Scientist: The target is a bacterial BFN domain-containing protein: MRILGLIFDPNLNTTVVVLLDPERERVLPIWIGPMEGNAIAIGMEKVATPRPMTHDLMKNFLEQFHVTVSKVVVTDLTDDTFYASVYLGVDGKELALDARPSDAIALAVRMEAPIYCAERVMEAAAELGLLKQRSDFSESEDMKRWLENLNPDDFGKYKM
The starting minibinder is: GMNELIKRIEEKHKNVDAEKAVPVLKFVQVILEDTDPDVEAEETETDDYTFYHLTVRSNVPGRPPRELQVELRIEKN

In silico complex, binder last:
């Protein structure tokens, strides 16, 4: 996966990060907070800041202790919540840490770590994300219109 | 407008990033309830990517104006 884009809506104080799976030609939208979106944008564009932001500080901690980030994975979508794991390399061993997808992505762009998404998340987003985002999102009518205009291939075609 | 921007992106880039940027921009049209919103686009480039920084404004009569900020990162061919 790589980051295709960010949509900031200041009126509703919402942000969407859009991940692209280029091999399967699929996108995954993830609703996040605007501050989290800004942290991703800064890392993605390598914007210089006068002081280290939180995710820059996290990178500095990892580097100071010789910890690598081998990958981040969006692992689950359960009860309208996306889950992610940050995989750390410590003394030749691999550890997984639970993280919000926004924080995992913000760290991945700074560490230049690959971003993966579990197939079950893509499948759940195609089914549950359509209904849940419509019902729980303050822009539910906008979501219906978006879904009506999408090609099914954007969210992973399941035809065999 | 948005439709002109979509054509420009499709013509400039021949990759999956551009192909999937189109549904993202169509999603923006849905959010704004405007099929042809006004777009101010700024392009910047790095060695590996073209960045689009978009200010997208809806000005539909009878509705309050709305504005979105959109950022796209398209890998270079």

Colleague: All structures and binding outcomes here are computed, not measured.

Scientist: What does swapping E33Q and L68A into the binder do to affinity?

Colleague: It reduces predicted affinity. Gln33 loses Glu33's salt bridge to target Arg145, and Ala68 gives up Leu68's packing against target Asp9. Either loss could matter.

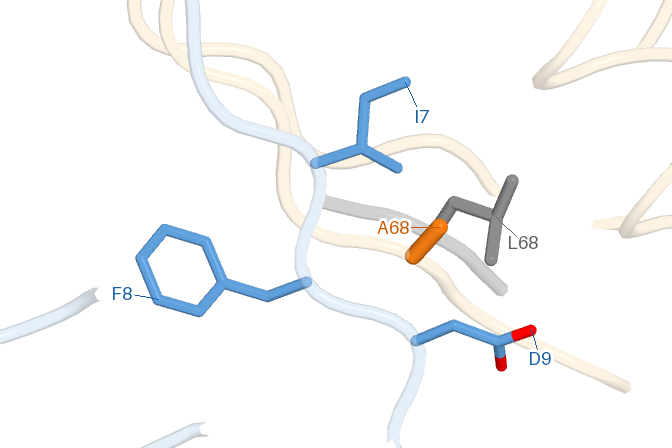
L68A near target Ile7, Phe8 and Asp9, with the old side chain gray, the new one orange and target residues blue. These views use one predicted model apiece and draw its polar contacts as dashes; the text counts only contacts that most of the models share.

Scientist: P23R, F27I, E67L and L68A: good idea or bad idea for binding?

Colleague: Bad idea; predicted binding drops sharply. The swaps remove Phe27's ring from target Ile7 and Trp146 and shorten Leu68, but no reliable bound arrangement emerges, so the cause is unclear.

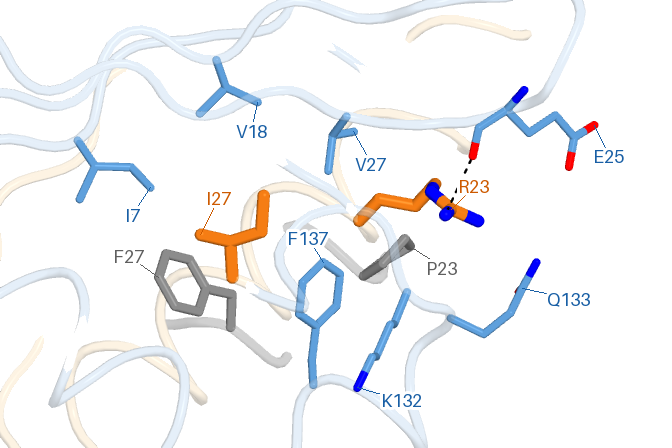
F27I and P23R near target Ile7, Val18, Glu25 and Phe137.

Scientist: Say what V24I with L68P does to the interaction.

Colleague: It loosens the modelled interaction. Ile24 additionally reaches target Leu4, but Pro68 only grazes Asp9, and binder Val28 and Val70 leave target Ile7. Proline lacks a backbone NH and may disturb the binder's third strand, which pairs with the target.

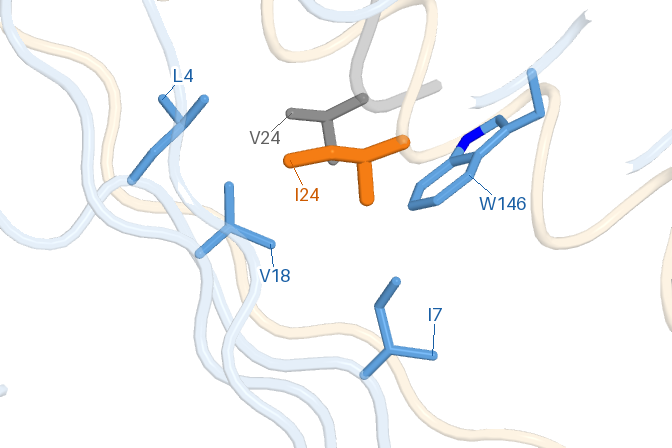
V24I near target Leu4, Ile7, Val18 and Trp146.

Scientist: Does the K26R, E75K mutant bind more tightly than the running best?

Colleague: Yes, it is predicted to, and it becomes the running best. Lys26 had no lasting contact, whereas Arg26 lies against target Met143. Lys75 replaces a salt bridge to target Arg2 with a like-charge pairing, so the contacts don't fully explain the gain.

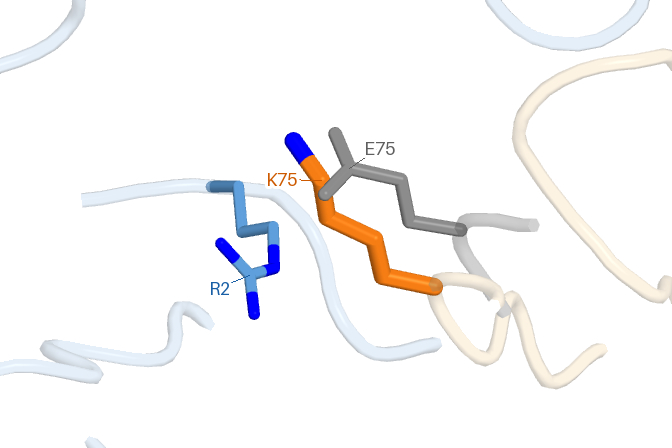
E75K beside target Arg2.

Scientist: What do F27R, F51Y, Q69L and E71F do to affinity?

Colleague: They lower it in the prediction. Phe27 touched target Ile7, Trp31, Trp146 and Phe155; Arg27 keeps only Trp146, and its charge probably suits that greasy patch poorly. Tyr51 loses target Met44, although Phe71 gains it. Leu69 preserves the contacts with target Phe8.

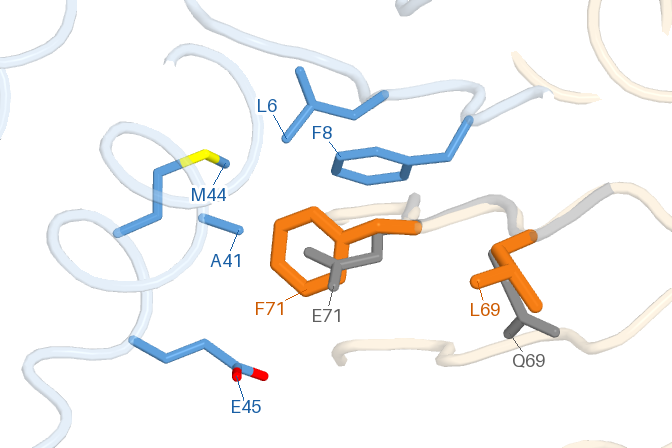
E71F and Q69L near target Leu6, Phe8, Met44 and Glu45.

Scientist: R26Y, L68M, E71L and L72Q: good or bad for binding?

Colleague: Bad; computed binding falls, for no evident reason in the contacts. Tyr26 adds target Phe137, Met68 still meets Asp9, and Leu71 gains packing around Leu6 and Met44. Gln72 hydrogen-bonds to target Leu4's backbone, which Leu72 only brushed.

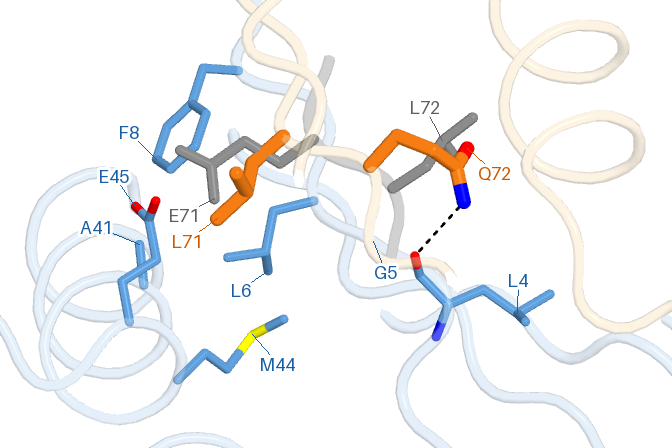
E71L and L72Q near target Leu4, Leu6, Ala41 and Met44.

Scientist: Say what P23V, T46D and E71L do to the interaction.

Colleague: They tighten the predicted interaction, giving a new running best. Glu71 sat near the like-charged target Glu45; Leu71 removes that repulsion and nestles against target Leu6, Ala41 and Met44. Val23 loses Pro23's contact with target Arg134, and position 46 stays out of steady contact. Leu71 plausibly helps, but it was also in the previous mutant, so its companions matter.

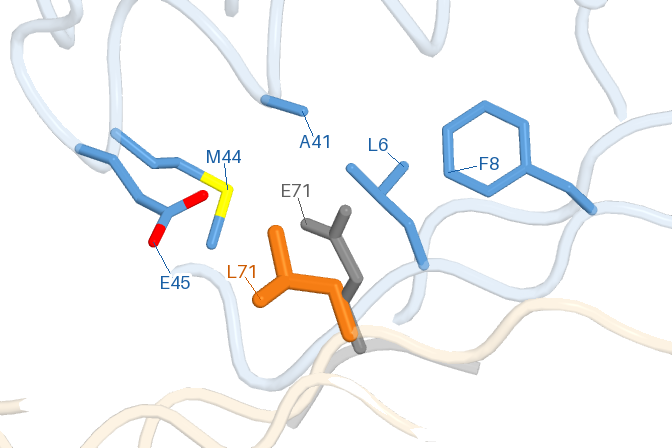
E71L near target Leu6, Ala41, Met44 and Glu45.

Scientist: Does the D17Y, V28I, H53Y mutant bind more tightly than the running best?

Colleague: No, less tightly, as modelled. Tyr17 spreads across target Arg2, Leu4, Leu20 and Pro22 but forfeits Asp17's salt bridge to Arg2, which may be worth more. Ile28 still touches target Ile7, and Tyr53 retains the hydrogen bond to target Glu45.

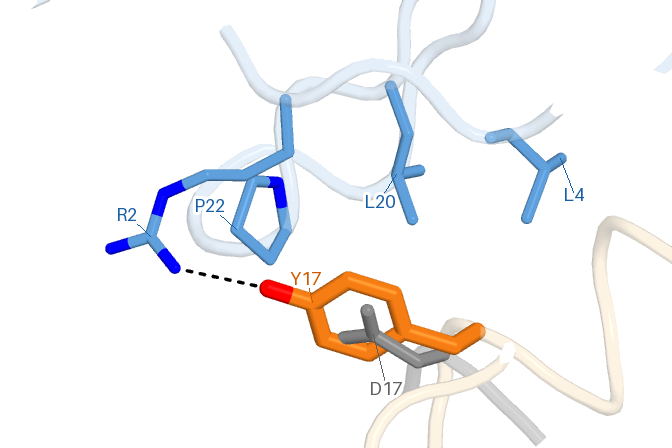
D17Y near target Arg2, Leu4, Leu20 and Pro22.

Scientist: What do K20M, F27M, V30A and T35P do to affinity?

Colleague: They raise predicted affinity, and all four carry forward. Met20 drops Lys20's hydrogen bond to target Glu25's backbone but adds Arg26 to its packing against Leu20, Glu25 and Val27. Met27 keeps target Trp146 while trading Phe27's other partners for Pro29, Lys132 and Phe137. Ala30 adds target Trp146, Pro35 skims Met143, and binder Glu19 gains a salt bridge to target Arg134. Flexible, nonpolar methionines may help the binder's second helix settle, though no swap is isolated.

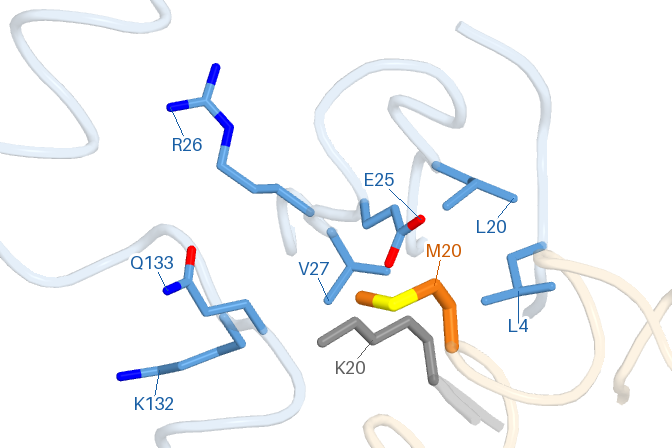
K20M near target Leu20, Glu25, Arg26 and Val27.

Scientist: A21V, E67W and L68Y: good idea or bad?

Colleague: Bad; binding is expected to drop. The larger side chains add packing, Val21 with target Leu4, Trp67 with Pro10 and Tyr68 with Ile7. But binder Val24 loses target Leu4, Ile7 and Val18, suggesting the bulk unseats the helix.

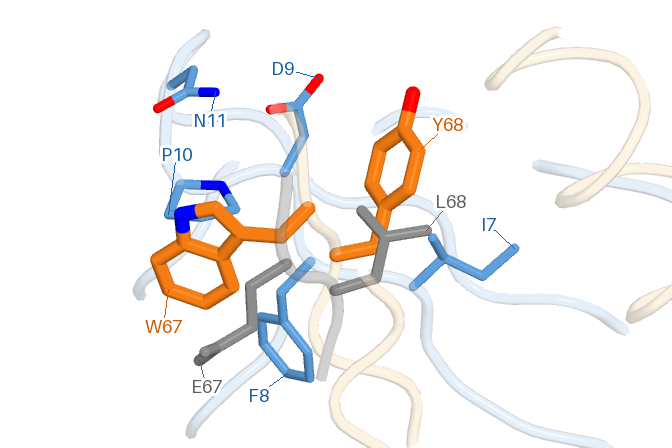
L68Y and E67W near target Ile7, Asp9 and Pro10.

Scientist: Say what V23R with Q69E does to the interaction.

Colleague: It weakens the computed interaction. Val23 by now rests against target Lys132, Gln133, Arg134 and Phe137. Arg23 keeps only Arg134, hydrogen-bonding to its backbone, and may be too long and positive for that spot. Glu69 preserves the contacts with target Phe8.

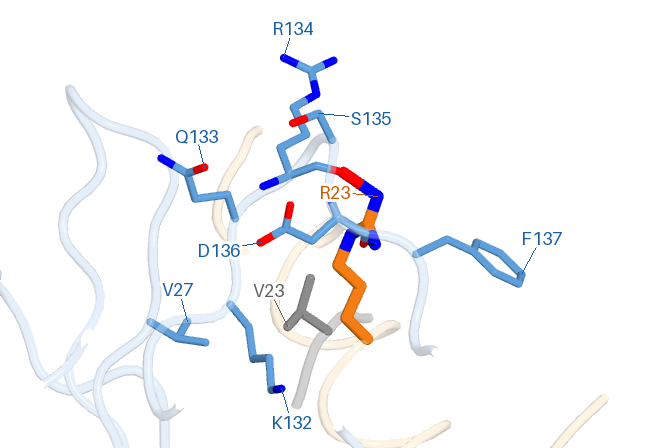
V23R near target Lys132, Gln133, Arg134 and Phe137.

Scientist: Does the V16R, L68K mutant bind more tightly than the running best?

Colleague: No, the prediction is weaker, despite new salt bridges from Arg16 to target Glu25 and Lys68 to target Asp9. Val16's contact with target Pro22 goes, as does binder Arg66's bridge to Asp9, so Lys68 may merely displace an existing partner.

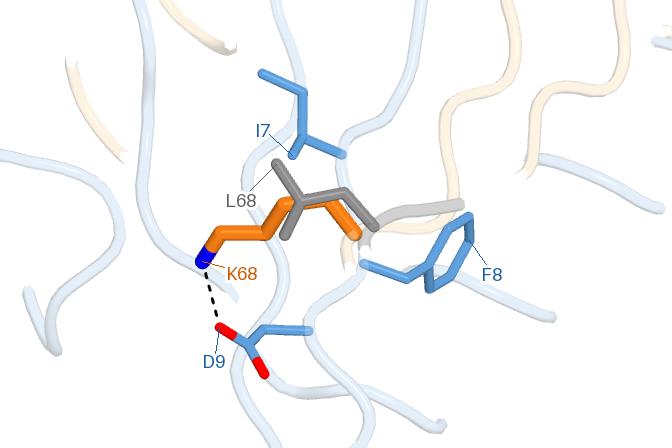
L68K near target Ile7, Phe8 and Asp9.

Scientist: What do L71M and R73A do to affinity?

Colleague: They leave predicted affinity about level, so the running best stays. Met71 reproduces Leu71's contacts. Ala73 loses Arg73's hydrogen bond to target Ile3 and packing on Met44 but keeps the backbone pairing with Leu4, which may be what counts.

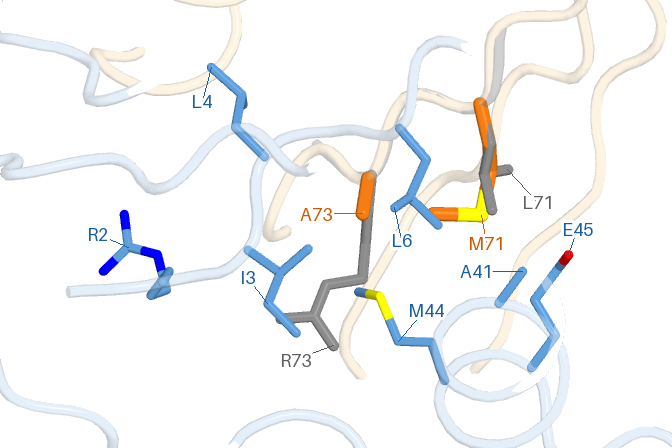
L71M and R73A near target Ile3, Leu4, Leu6 and Met44.

Scientist: R26S, Y49F, Q69M and L72P: good or bad for binding?

Colleague: Bad; modelled binding falls steeply, and the binder shifts position. Ser26 trades target Phe137 for Leu150, Phe49 gains packing around target Ala41 and Glu45, and Met69 still holds Phe8. Pro72, like Leu72, makes little contact, but a proline may distort the pairing strand.

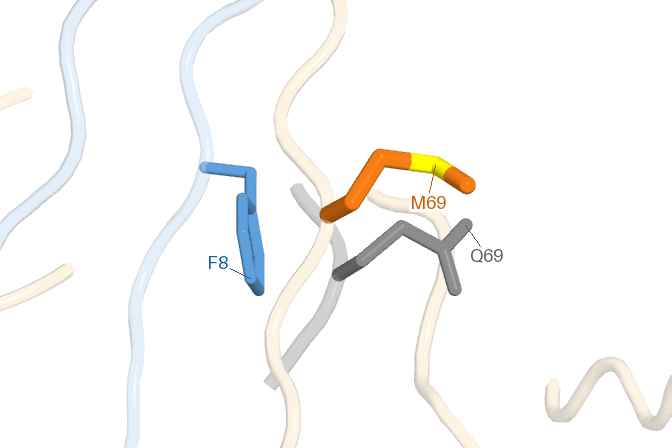
Q69M beside target Phe8.

Scientist: Say what E19K with L72Y does to the interaction.

Colleague: It loosens it, by prediction. Lys19 removes a like-charge pairing with target Glu25 but sacrifices Glu19's salt bridge to Arg134. Tyr72 remains marginal to the interface, while binder Leu71 loses its packing on target Leu6.

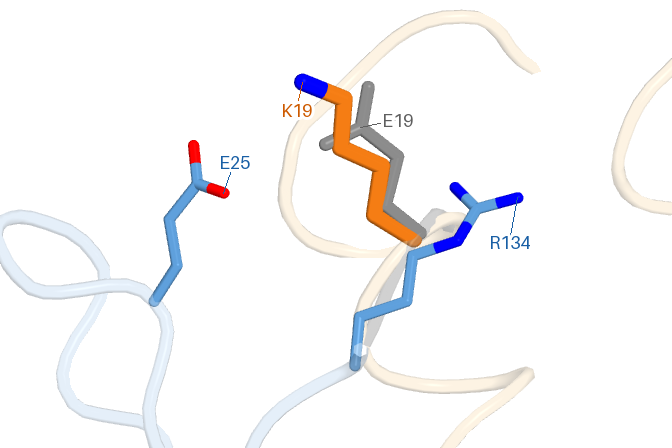
E19K near target Glu25 and Arg134.

Scientist: Does the D17N, Q29T, F51L mutant bind more tightly than the running best?

Colleague: No, it is predicted to bind less tightly. Neutral Asn17 touches target Leu20 but loses the Arg2 salt bridge. The shorter Thr29 loses target Met143, and Leu51 loses Met44. Any of these could contribute.

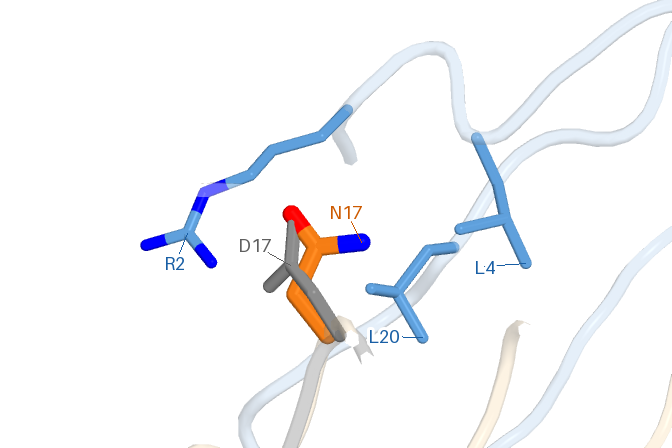
D17N near target Arg2, Leu4 and Leu20.

Scientist: What do D17I, R26M, L71F and R73E do to affinity?

Colleague: They greatly reduce predicted affinity. Ile17 cannot form the bridge to target Arg2. Met26 adds target Arg134, but binder Glu19's bridge to it disappears. Phe71 exchanges target Ala41 for Glu45, and Glu73 loses the hydrogen bond to target Ile3. Lost charge pairs may account for part of the drop.

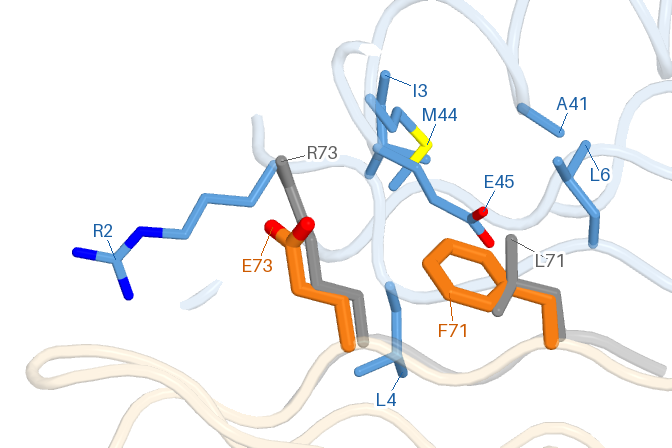
L71F and R73E near target Ile3, Leu6, Ala41 and Glu45.

Scientist: Which design comes out best overall?

Colleague: The one carrying K20M, P23V, K26R, F27M, V30A, T35P, T46D, E71L and E75K. It is predicted to bind far better than the start, with a confidently modelled interface: GMNELIKRIEEKHKNVDAEMAVVVLRMVQAILEDPDPDVEAEETEDDDYTFYHLTVRSNVPGRPPRELQVLLRIKKN

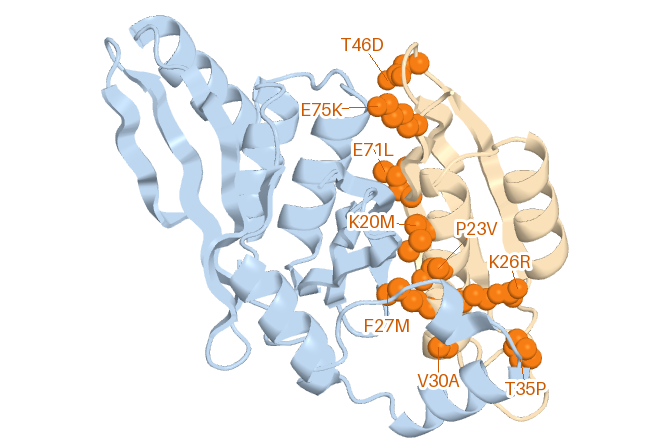
The final complex, with the target pale blue, the binder pale orange and side chains that differ from the start as orange spheres.

Scientist: So what does this target want from a binder?

Colleague: The predictions favor a strand and a helix working together, though swaps always came in groups, so individual roles are inferred. Binder positions 69, 71 and 73 pair through their backbones with target Phe8, Leu6 and Leu4. Position 71 suits leucine or methionine, with binder Phe51 nearby on target Met44, while 73 appears to tolerate alanine.

The helix favors moderately sized nonpolar side chains: Met20 against target Leu20 and Val27, Val23 and Met27 against Phe137, Val24 and Val28 against Ile7, and Ala30 against Trp146. At the edges, the predictions favor keeping binder Asp17, Glu19 and Arg66 paired with target Arg2, Arg134 and Asp9, respectively.

They argue against proline in the pairing strand, arginine at binder 23 or 27, and phenylalanine at 71. Every mutant replacing binder Asp17, Leu68 or Leu72 also fares worse in prediction, even when it adds contacts.